The target is a BMC domain-containing protein.

Target sequence: METIGFLELNSIAQGIQAADTMLKAAEVNLVFARTACPGKYHVMLSGDVAAVQAAIEAGQSAGGACVVDSVVIPRVHPQVIQAINQATEPGEVNAVGVLEFFSVTAAVQAADVAVKAADVELVDLRLGLGIGGKSFVVLTGEVAAVREAIHAGAGIASDSGMLMGNVVIPSPRPEVFQSLY

Starting nanobody, numbered sequentially along the chain: EVQLVESGGGLVQAGGSLRLFCAASGFTFSPDAYAWLRQAPGKRREWVAYINLDGRAIYADSVRDRFTISRDNAKNTVSLQMNSLKPEDTAIYFCAAIIHNDNYEYYNTDVEVHWGQGTQVTVSS

Modelled complex:
Amino acid sequence: METIGFLELNSIAQGIQAADTMLKAAEVNLVFARTACPGKYHVMLSGDVAAVQAAIEAGQSAGGACVVDSVVIPRVHPQVIQAINQATEPGEVNAVGVLEFFSVTAAVQAADVAVKAADVELVDLRLGLGIGGKSFVVLTGEVAAVREAIHAGAGIASDSGMLMGNVVIPSPRPEVFQSLY
Amino acid sequence: EVQLVESGGGLVQAGGSLRLFCAASGFTFSPDAYAWLRQAPGKRREWVAYINLDGRAIYADSVRDRFTISRDNAKNTVSLQMNSLKPEDTAIYFCAAIIHNDNYEYYNTDVEVHWGQGTQVTVSS
Repeated sequence: METIGFLELNSIAQGIQAADTMLKAAEVNLVFARTACPGKYHVMLSGDVAAVQAAIEAGQSAGGACVVDSVVIPRVHPQVIQAINQATEPGEVNAVGVLEFFSVTAAVQAADVAVKAADVELVDLRLGLGIGGKSFVVLTGEVAAVREAIHAGAGIASDSGMLMGNVVIPSPRPEVFQSLY
Repeated sequence: EVQLVESGGGLVQAGGSLRLFCAASGFTFSPDAYAWLRQAPGKRREWVAYINLDGRAIYADSVRDRFTISRDNAKNTVSLQMNSLKPEDTAIYFCAAIIHNDNYEYYNTDVEVHWGQGTQVTVSS
């Protein structure tokens, strides 16, 4: 499964209806459907590109004026999908990179770009949950690879003003790193 | 003063090709990266291609295998070769020069992005 669809609505009731409509419209996998602060509703799907596109179109129609964001991101790196579904335990950790965003869309795109740009491992991708609606990406690998991945992700994401912050931490303390996932 | 000037846009039939150019001036050193983004009517701006200082390129899925980004660091130019154009490629195309101001004391980077004014590409069926 390589395609991700995302819909954000400013109405919880309409968001619940839109999520149901999307799942009925095409053969897709529900990644999550949930409330998000402040008073928004988020729906994320995965599946074949045509199915995800059809589901997103159906959700946009059902959500109407309540839809505030919609996106389809085809051919997302498998690590991105894996990190959303469950965090992975990394192998050897020589450096940690973190990208922080105001939006789900920016975080997913940045994560995808980052893992395609350099030989890094995506440890965690947290989307719009319990952090004032922010999202963040956690990467590991060699210092130079992590820096290159952060550069690519930050560069692509900064056109929208959605990148909040970034760090590259060489030789991270185990205590700090273990708290990130 | 940093300036980016795009050129090469225009009207082309589906299946045709165009080559966009972007000339960057006012930089002391070559930018760390260039990107092309596009914005179709009524849609959000989306990234198209990215190329780092070493020439490693990444493409959005919608243009993979049809578009090629390249840069000339001596001339501070970036280009986008667009082949097998489709009506869906109709948009205003923007080049961006990206500077990564790394802060090794605090282990972060400030990303500085400079934009061109855009050039229209229209693909007719």

All structures and binding outcomes described here are computed predictions, not measurements.

## Variant 1: I58A, H100W, E105R

In the starting binder, I58 in CDR2 rests against target A117. In CDR3, H100 packs against target H151 and hydrogen-bonds to its side chain and backbone, while E105 has no lasting contact. As a result of I58A, H100W and E105R together, predicted affinity decreases. The variant has no reliable pose, and the loss cannot be assigned to any one mutation.

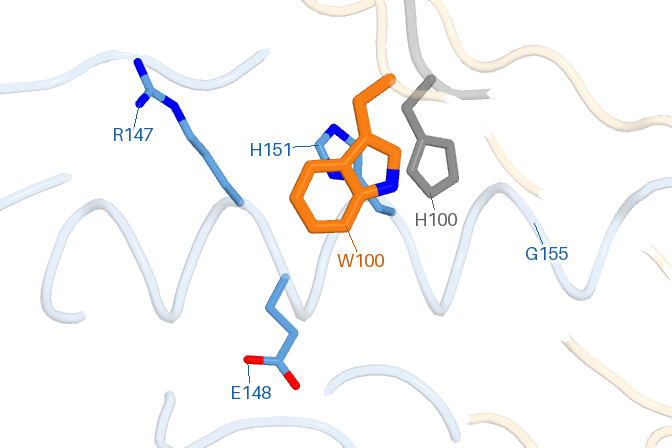
H100W, with the old side chain in gray, the new in orange, and target R147, E148, H151 and G155 in blue. Throughout, dashed lines are the polar contacts of just the one model drawn; only those that persist from model to model count as bonds in the text.

## Variant 2: H100Q

H100Q changes only the histidine paired with target H151. The mutation appears detrimental to predicted binding. The model cannot place this variant with confidence, but glutamine may be a poor substitute because it offers hydrogen bonds without a flat ring for packing.

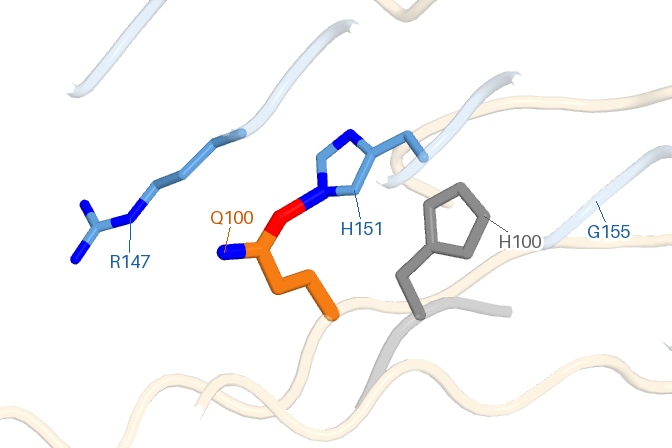
H100Q beside target R147, H151 and G155.

## Variant 3: T109E

T109E alters a CDR3 residue whose backbone hydrogen-bonds to target N166. Against the target, this variant is predicted to perform worse than the parent sequence. Its contacts are uncertain, though a long, charged side chain may fit poorly so close to the target strand.

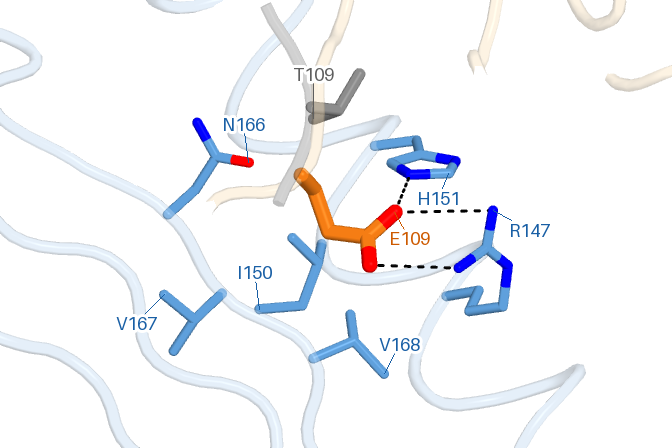
T109E near target R147, N166, V167 and V168.

## Variant 4: D110T

D110T replaces a CDR3 aspartate that has no consistent target partner. As a result of the mutation, predicted affinity increases greatly, and the variant becomes the parent sequence.

T110 packs against target N166 and V167, and the pose shifts. Binder D32 and Y50 now meet target H151, and R56 packs against target A117 but loses its salt bridge to target E148. Binder L37 leaves target D159, while R64 moves away from the like charge of target K116. Neutral, beta-branched threonine probably suits this partly hydrophobic strand better than a carboxylate, although the wider rearrangement may also contribute.

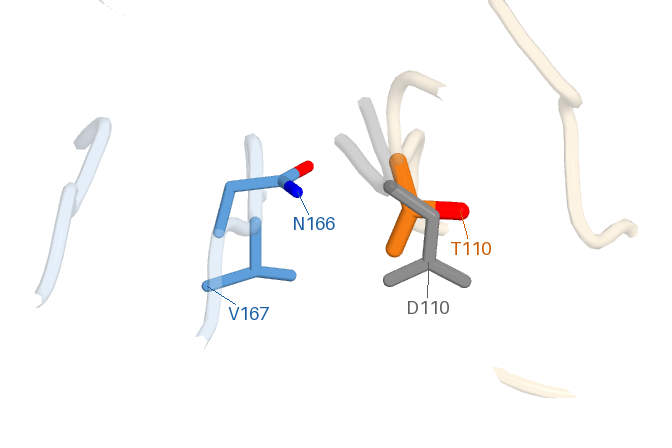
D110T beside target N166 and V167, with the old binder laid onto the new pose.

## Variant 5: N52V

In CDR2, N52 touches target E148 and hydrogen-bonds to it. N52V appears highly detrimental to predicted binding. No dependable pose emerges. Valine's side chain cannot donate a hydrogen bond, so it probably leaves the target carboxylate without a needed partner.

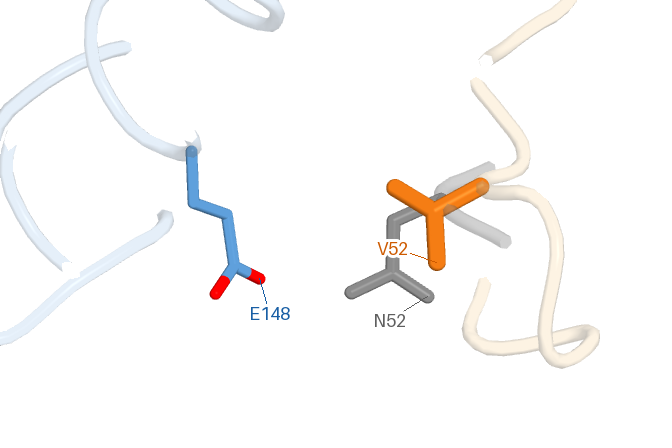
N52V beside target E148.

## Variant 6: T109S

T109S removes a methyl group from a residue that now hydrogen-bonds to target R147 and pairs backbone to backbone with target V168. The variant is predicted to perform better than the parent sequence and takes its place.

S109 keeps the backbone bond but not the bond to R147, while binder H100 gains packing against target R147 and a hydrogen bond to target H151. Taken with T109E, this suggests that a small side chain lets the loop settle against the target.

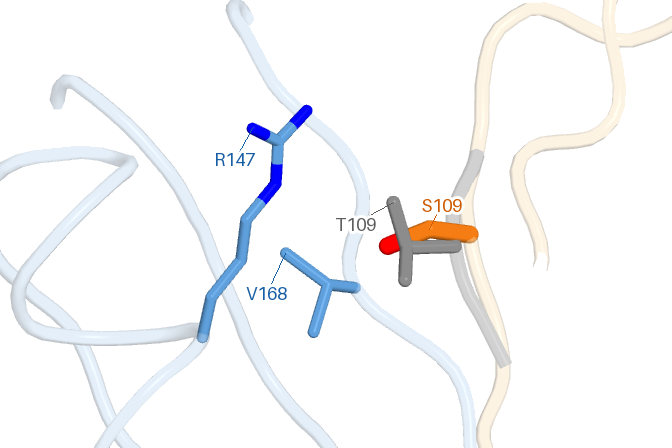
T109S beside target R147 and V168.

## Variant 7: H100Q

H100Q is now made in a parent where H100 contacts target R147 and H151 and hydrogen-bonds to the latter. As a result, predicted affinity decreases sharply. Again the pose is unresolved. Losses in both backgrounds suggest that histidine's shape matters along with its polarity.

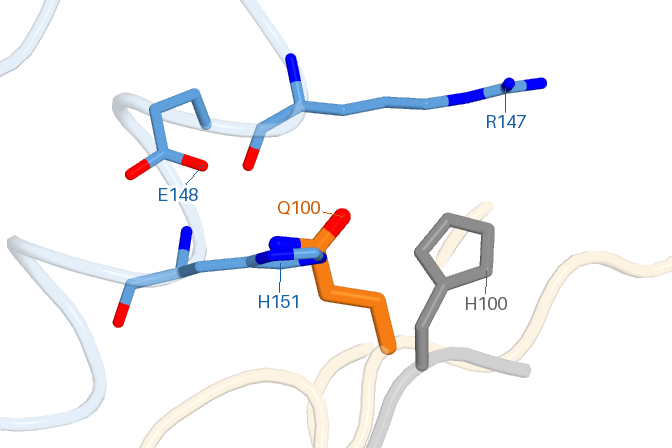
H100Q near target R147, E148 and H151, with the variant laid onto the parent's pose.

## Variant 8: Y50I, H100W, V111F

Binder Y50 lies against target H151 and A152 and bonds to the A152 backbone, while H100 engages target R147 and H151. Binder V111 touches target I150 and H151, and its backbone bonds to target N166. Together, Y50I, H100W and V111F appear highly detrimental to predicted binding.

I50 keeps the packing but loses the hydrogen bond. W100 adds contacts with target I150 and V168, and F111 leaves H151 while reaching target L99, A154 and L163. Other contacts rearrange, and binder R56 loses its bond to the target A117 backbone. The larger rings may displace the binder, or the tyrosine hydroxyl may be missed; the effects cannot be separated.

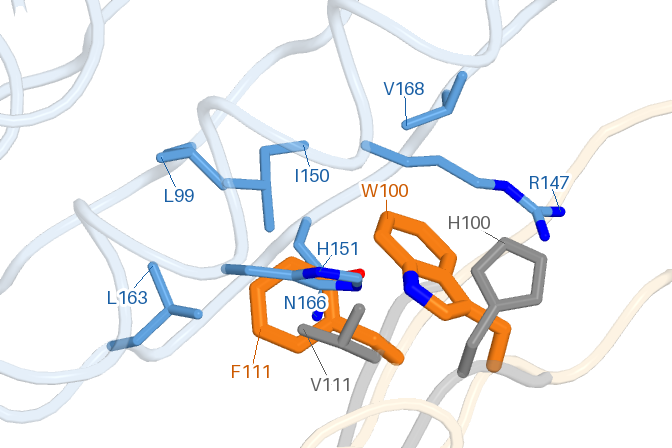
V111F and H100W among target L99, R147, I150, H151, L163, N166 and V168.

## Variant 9: I58L

I58L moves the branch point of the side chain resting on target A117. The variant is predicted to perform on par with the parent sequence and is not kept. L58 makes the same contact, so either aliphatic shape seems to fit.

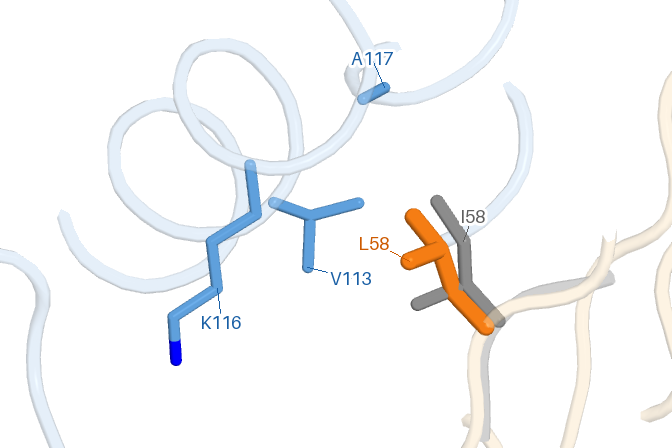
I58L near target V113, K116 and A117.

## Variant 10: I98Q

In CDR3, I98 sits against target H151 and G155. With I98Q, predicted affinity holds, and the parent stays unchanged. Q98 hydrogen-bonds to the side chain and backbone of H151, and binder R45 and W115 gain bonds to the target backbone at S158 and A157, respectively. However, binder H100 loses its hold on H151, and Y50 loses its bond to target A152. The gains and losses plausibly cancel.

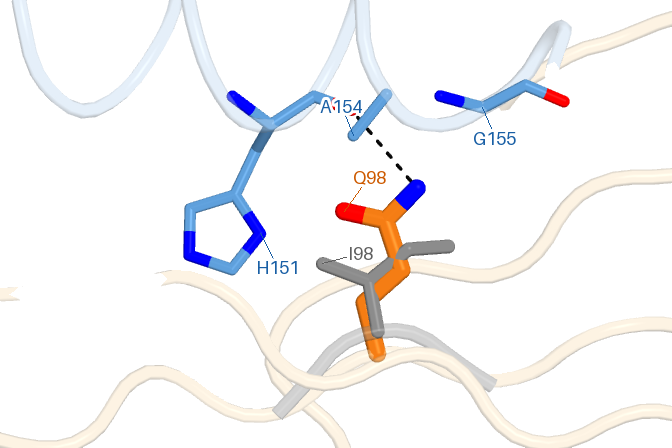
I98Q beside target H151, A154 and G155.

## Variant 11: Y107G

Y107 in CDR3 only grazes target P170. Y107G appears inconsequential for predicted binding and is not adopted at this step. Glycine makes similarly marginal contact, suggesting that the ring contributes little in this pose.

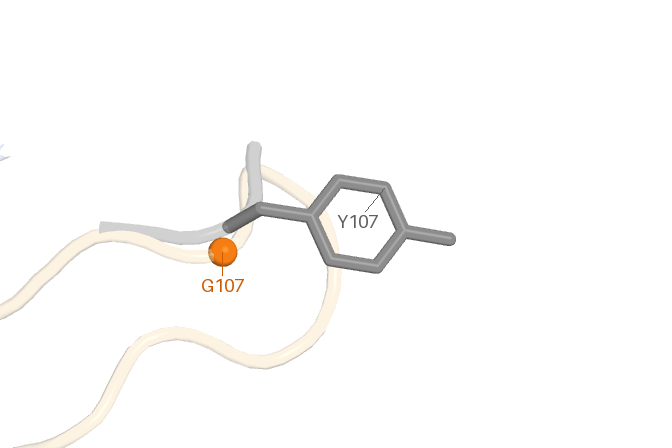
Y107G, with no target residue close enough to be drawn.

## Variant 12: I58Y

I58Y introduces an aromatic ring where isoleucine meets target A117. Against the target, this variant is predicted to perform far worse than the parent sequence. Y58 still touches A117, but the salt bridge from binder D61 to target R75 disappears. Since leucine is tolerated, the extra bulk may be nudging the neighboring framework out of position.

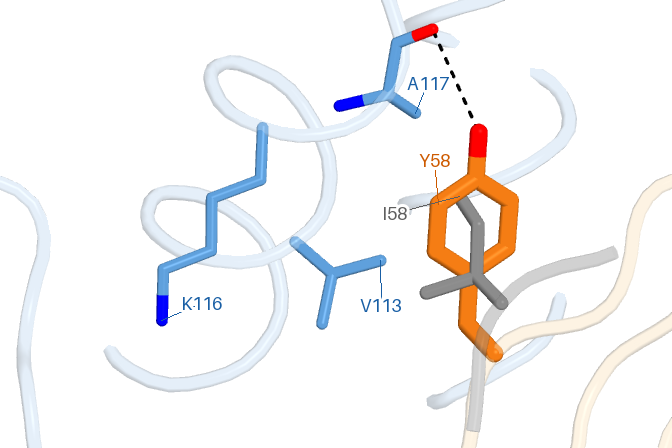
I58Y near target V113, K116 and A117.

## Variant 13: N108K

In CDR3, N108 lies against target V167 and I169. As a result of N108K, predicted affinity decreases steeply. No trustworthy pose is available, but lysine's charge or length may be unwelcome beside these hydrophobic residues.

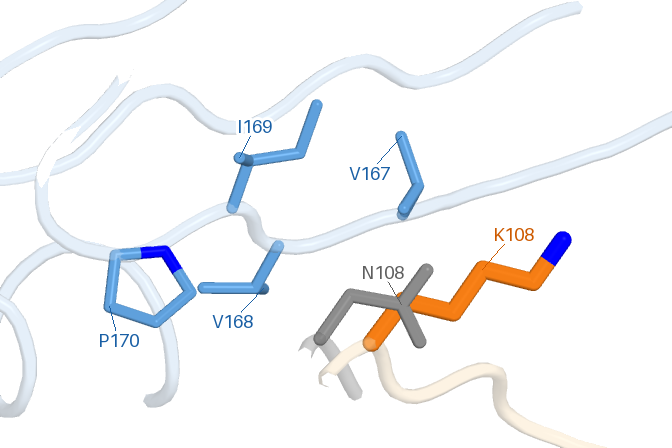
N108K near target V167, V168, I169 and P170.

## Variant 14: R56K

R56 in CDR2 hydrogen-bonds to the backbone of target A117. R56K appears inconsequential for predicted binding, and arginine stays. K56 makes the same bond, so either long, positive donor seems adequate.

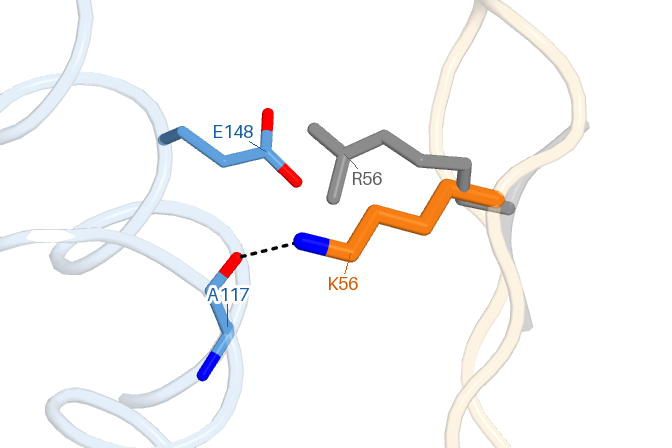
R56K near target A117 and E148.

## Variant 15: N108D

N108D swaps an amide for a carboxylate at the position touching target V167 and I169. The variant is predicted to perform far worse than the parent sequence. D108 keeps both contacts, so packing does not explain the loss. Because aspartate is nearly the same size as asparagine and lysine also fares badly, the likely cost is placing charge against a hydrophobic patch.

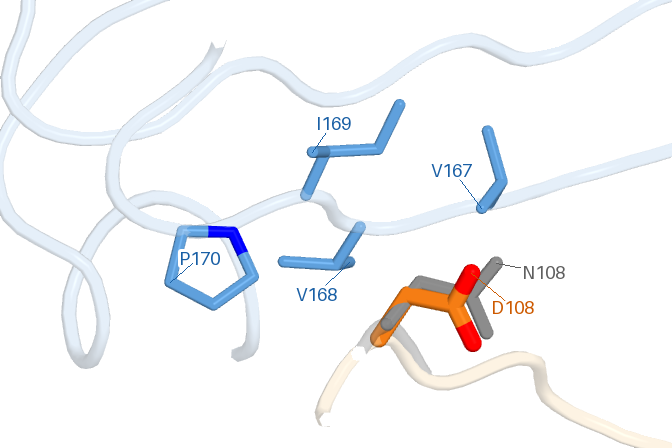
N108D near target V167, V168, I169 and P170.

## Variant 16: I58L, Y107G, E112S

Binder I58 contacts target A117, Y107 brushes target P170, and E112 in CDR3 has no stable target contact. As a result of I58L, Y107G and E112S together, predicted affinity increases, and all three are kept.

Their contacts are essentially unchanged and do not account for the gain. I58L and Y107G are each neutral alone, which points to E112S or a combined effect, perhaps through loop charge or flexibility. E112S is not tested by itself.

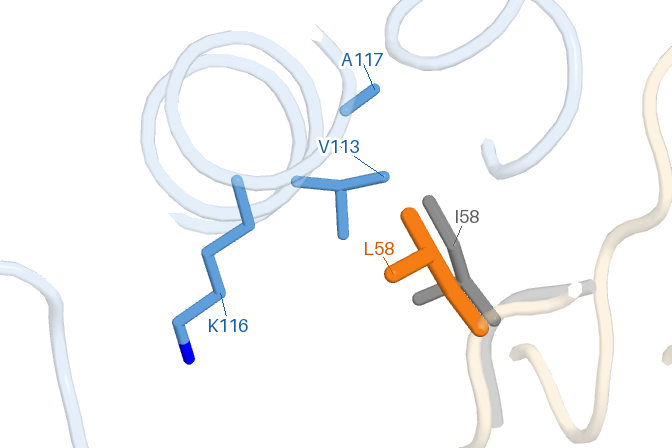
I58L near target V113, K116 and A117.

## The final design and the target's preferences

The best design is variant 16, carrying I58L, Y107G, T109S, D110T and E112S. It is predicted to bind far better than the starting nanobody, and its interface is modelled with confidence.

Final sequence: EVQLVESGGGLVQAGGSLRLFCAASGFTFSPDAYAWLRQAPGKRREWVAYINLDGRALYADSVRDRFTISRDNAKNTVSLQMNSLKPEDTAIYFCAAIIHNDNYEYGNSTVSVHWGQGTQVTVSS

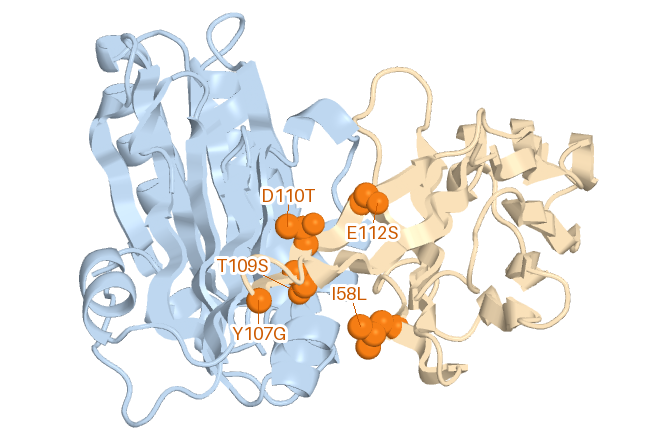
The final complex, with the target in pale blue, the binder in pale orange and the mutated side chains as orange spheres.

Along the target strand from N166 to I169, the predictions favor compact, uncharged CDR3 residues: asparagine at 108, serine at 109 and threonine at 110, with backbone hydrogen bonds from S109 and V111. At the target helix bearing R147, E148 and H151, they favor histidine at binder position 100 and a hydrogen-bond donor such as asparagine at 52.

Near target A117, they favor a medium aliphatic residue at binder position 58 and accept arginine or lysine at 56. Position 98 tolerates glutamine, and 107 needs no ring. The framework also makes contacts, untested by mutation: W47 meets target V113 and I156, while R44 and D61 form salt bridges with target D69 and R75, respectively.

The predictions disfavor either charge at binder position 108, acidic residues at 109 and 110, glutamine at 100, valine at 52, tyrosine at 58, and the combination of Y50I, H100W and V111F.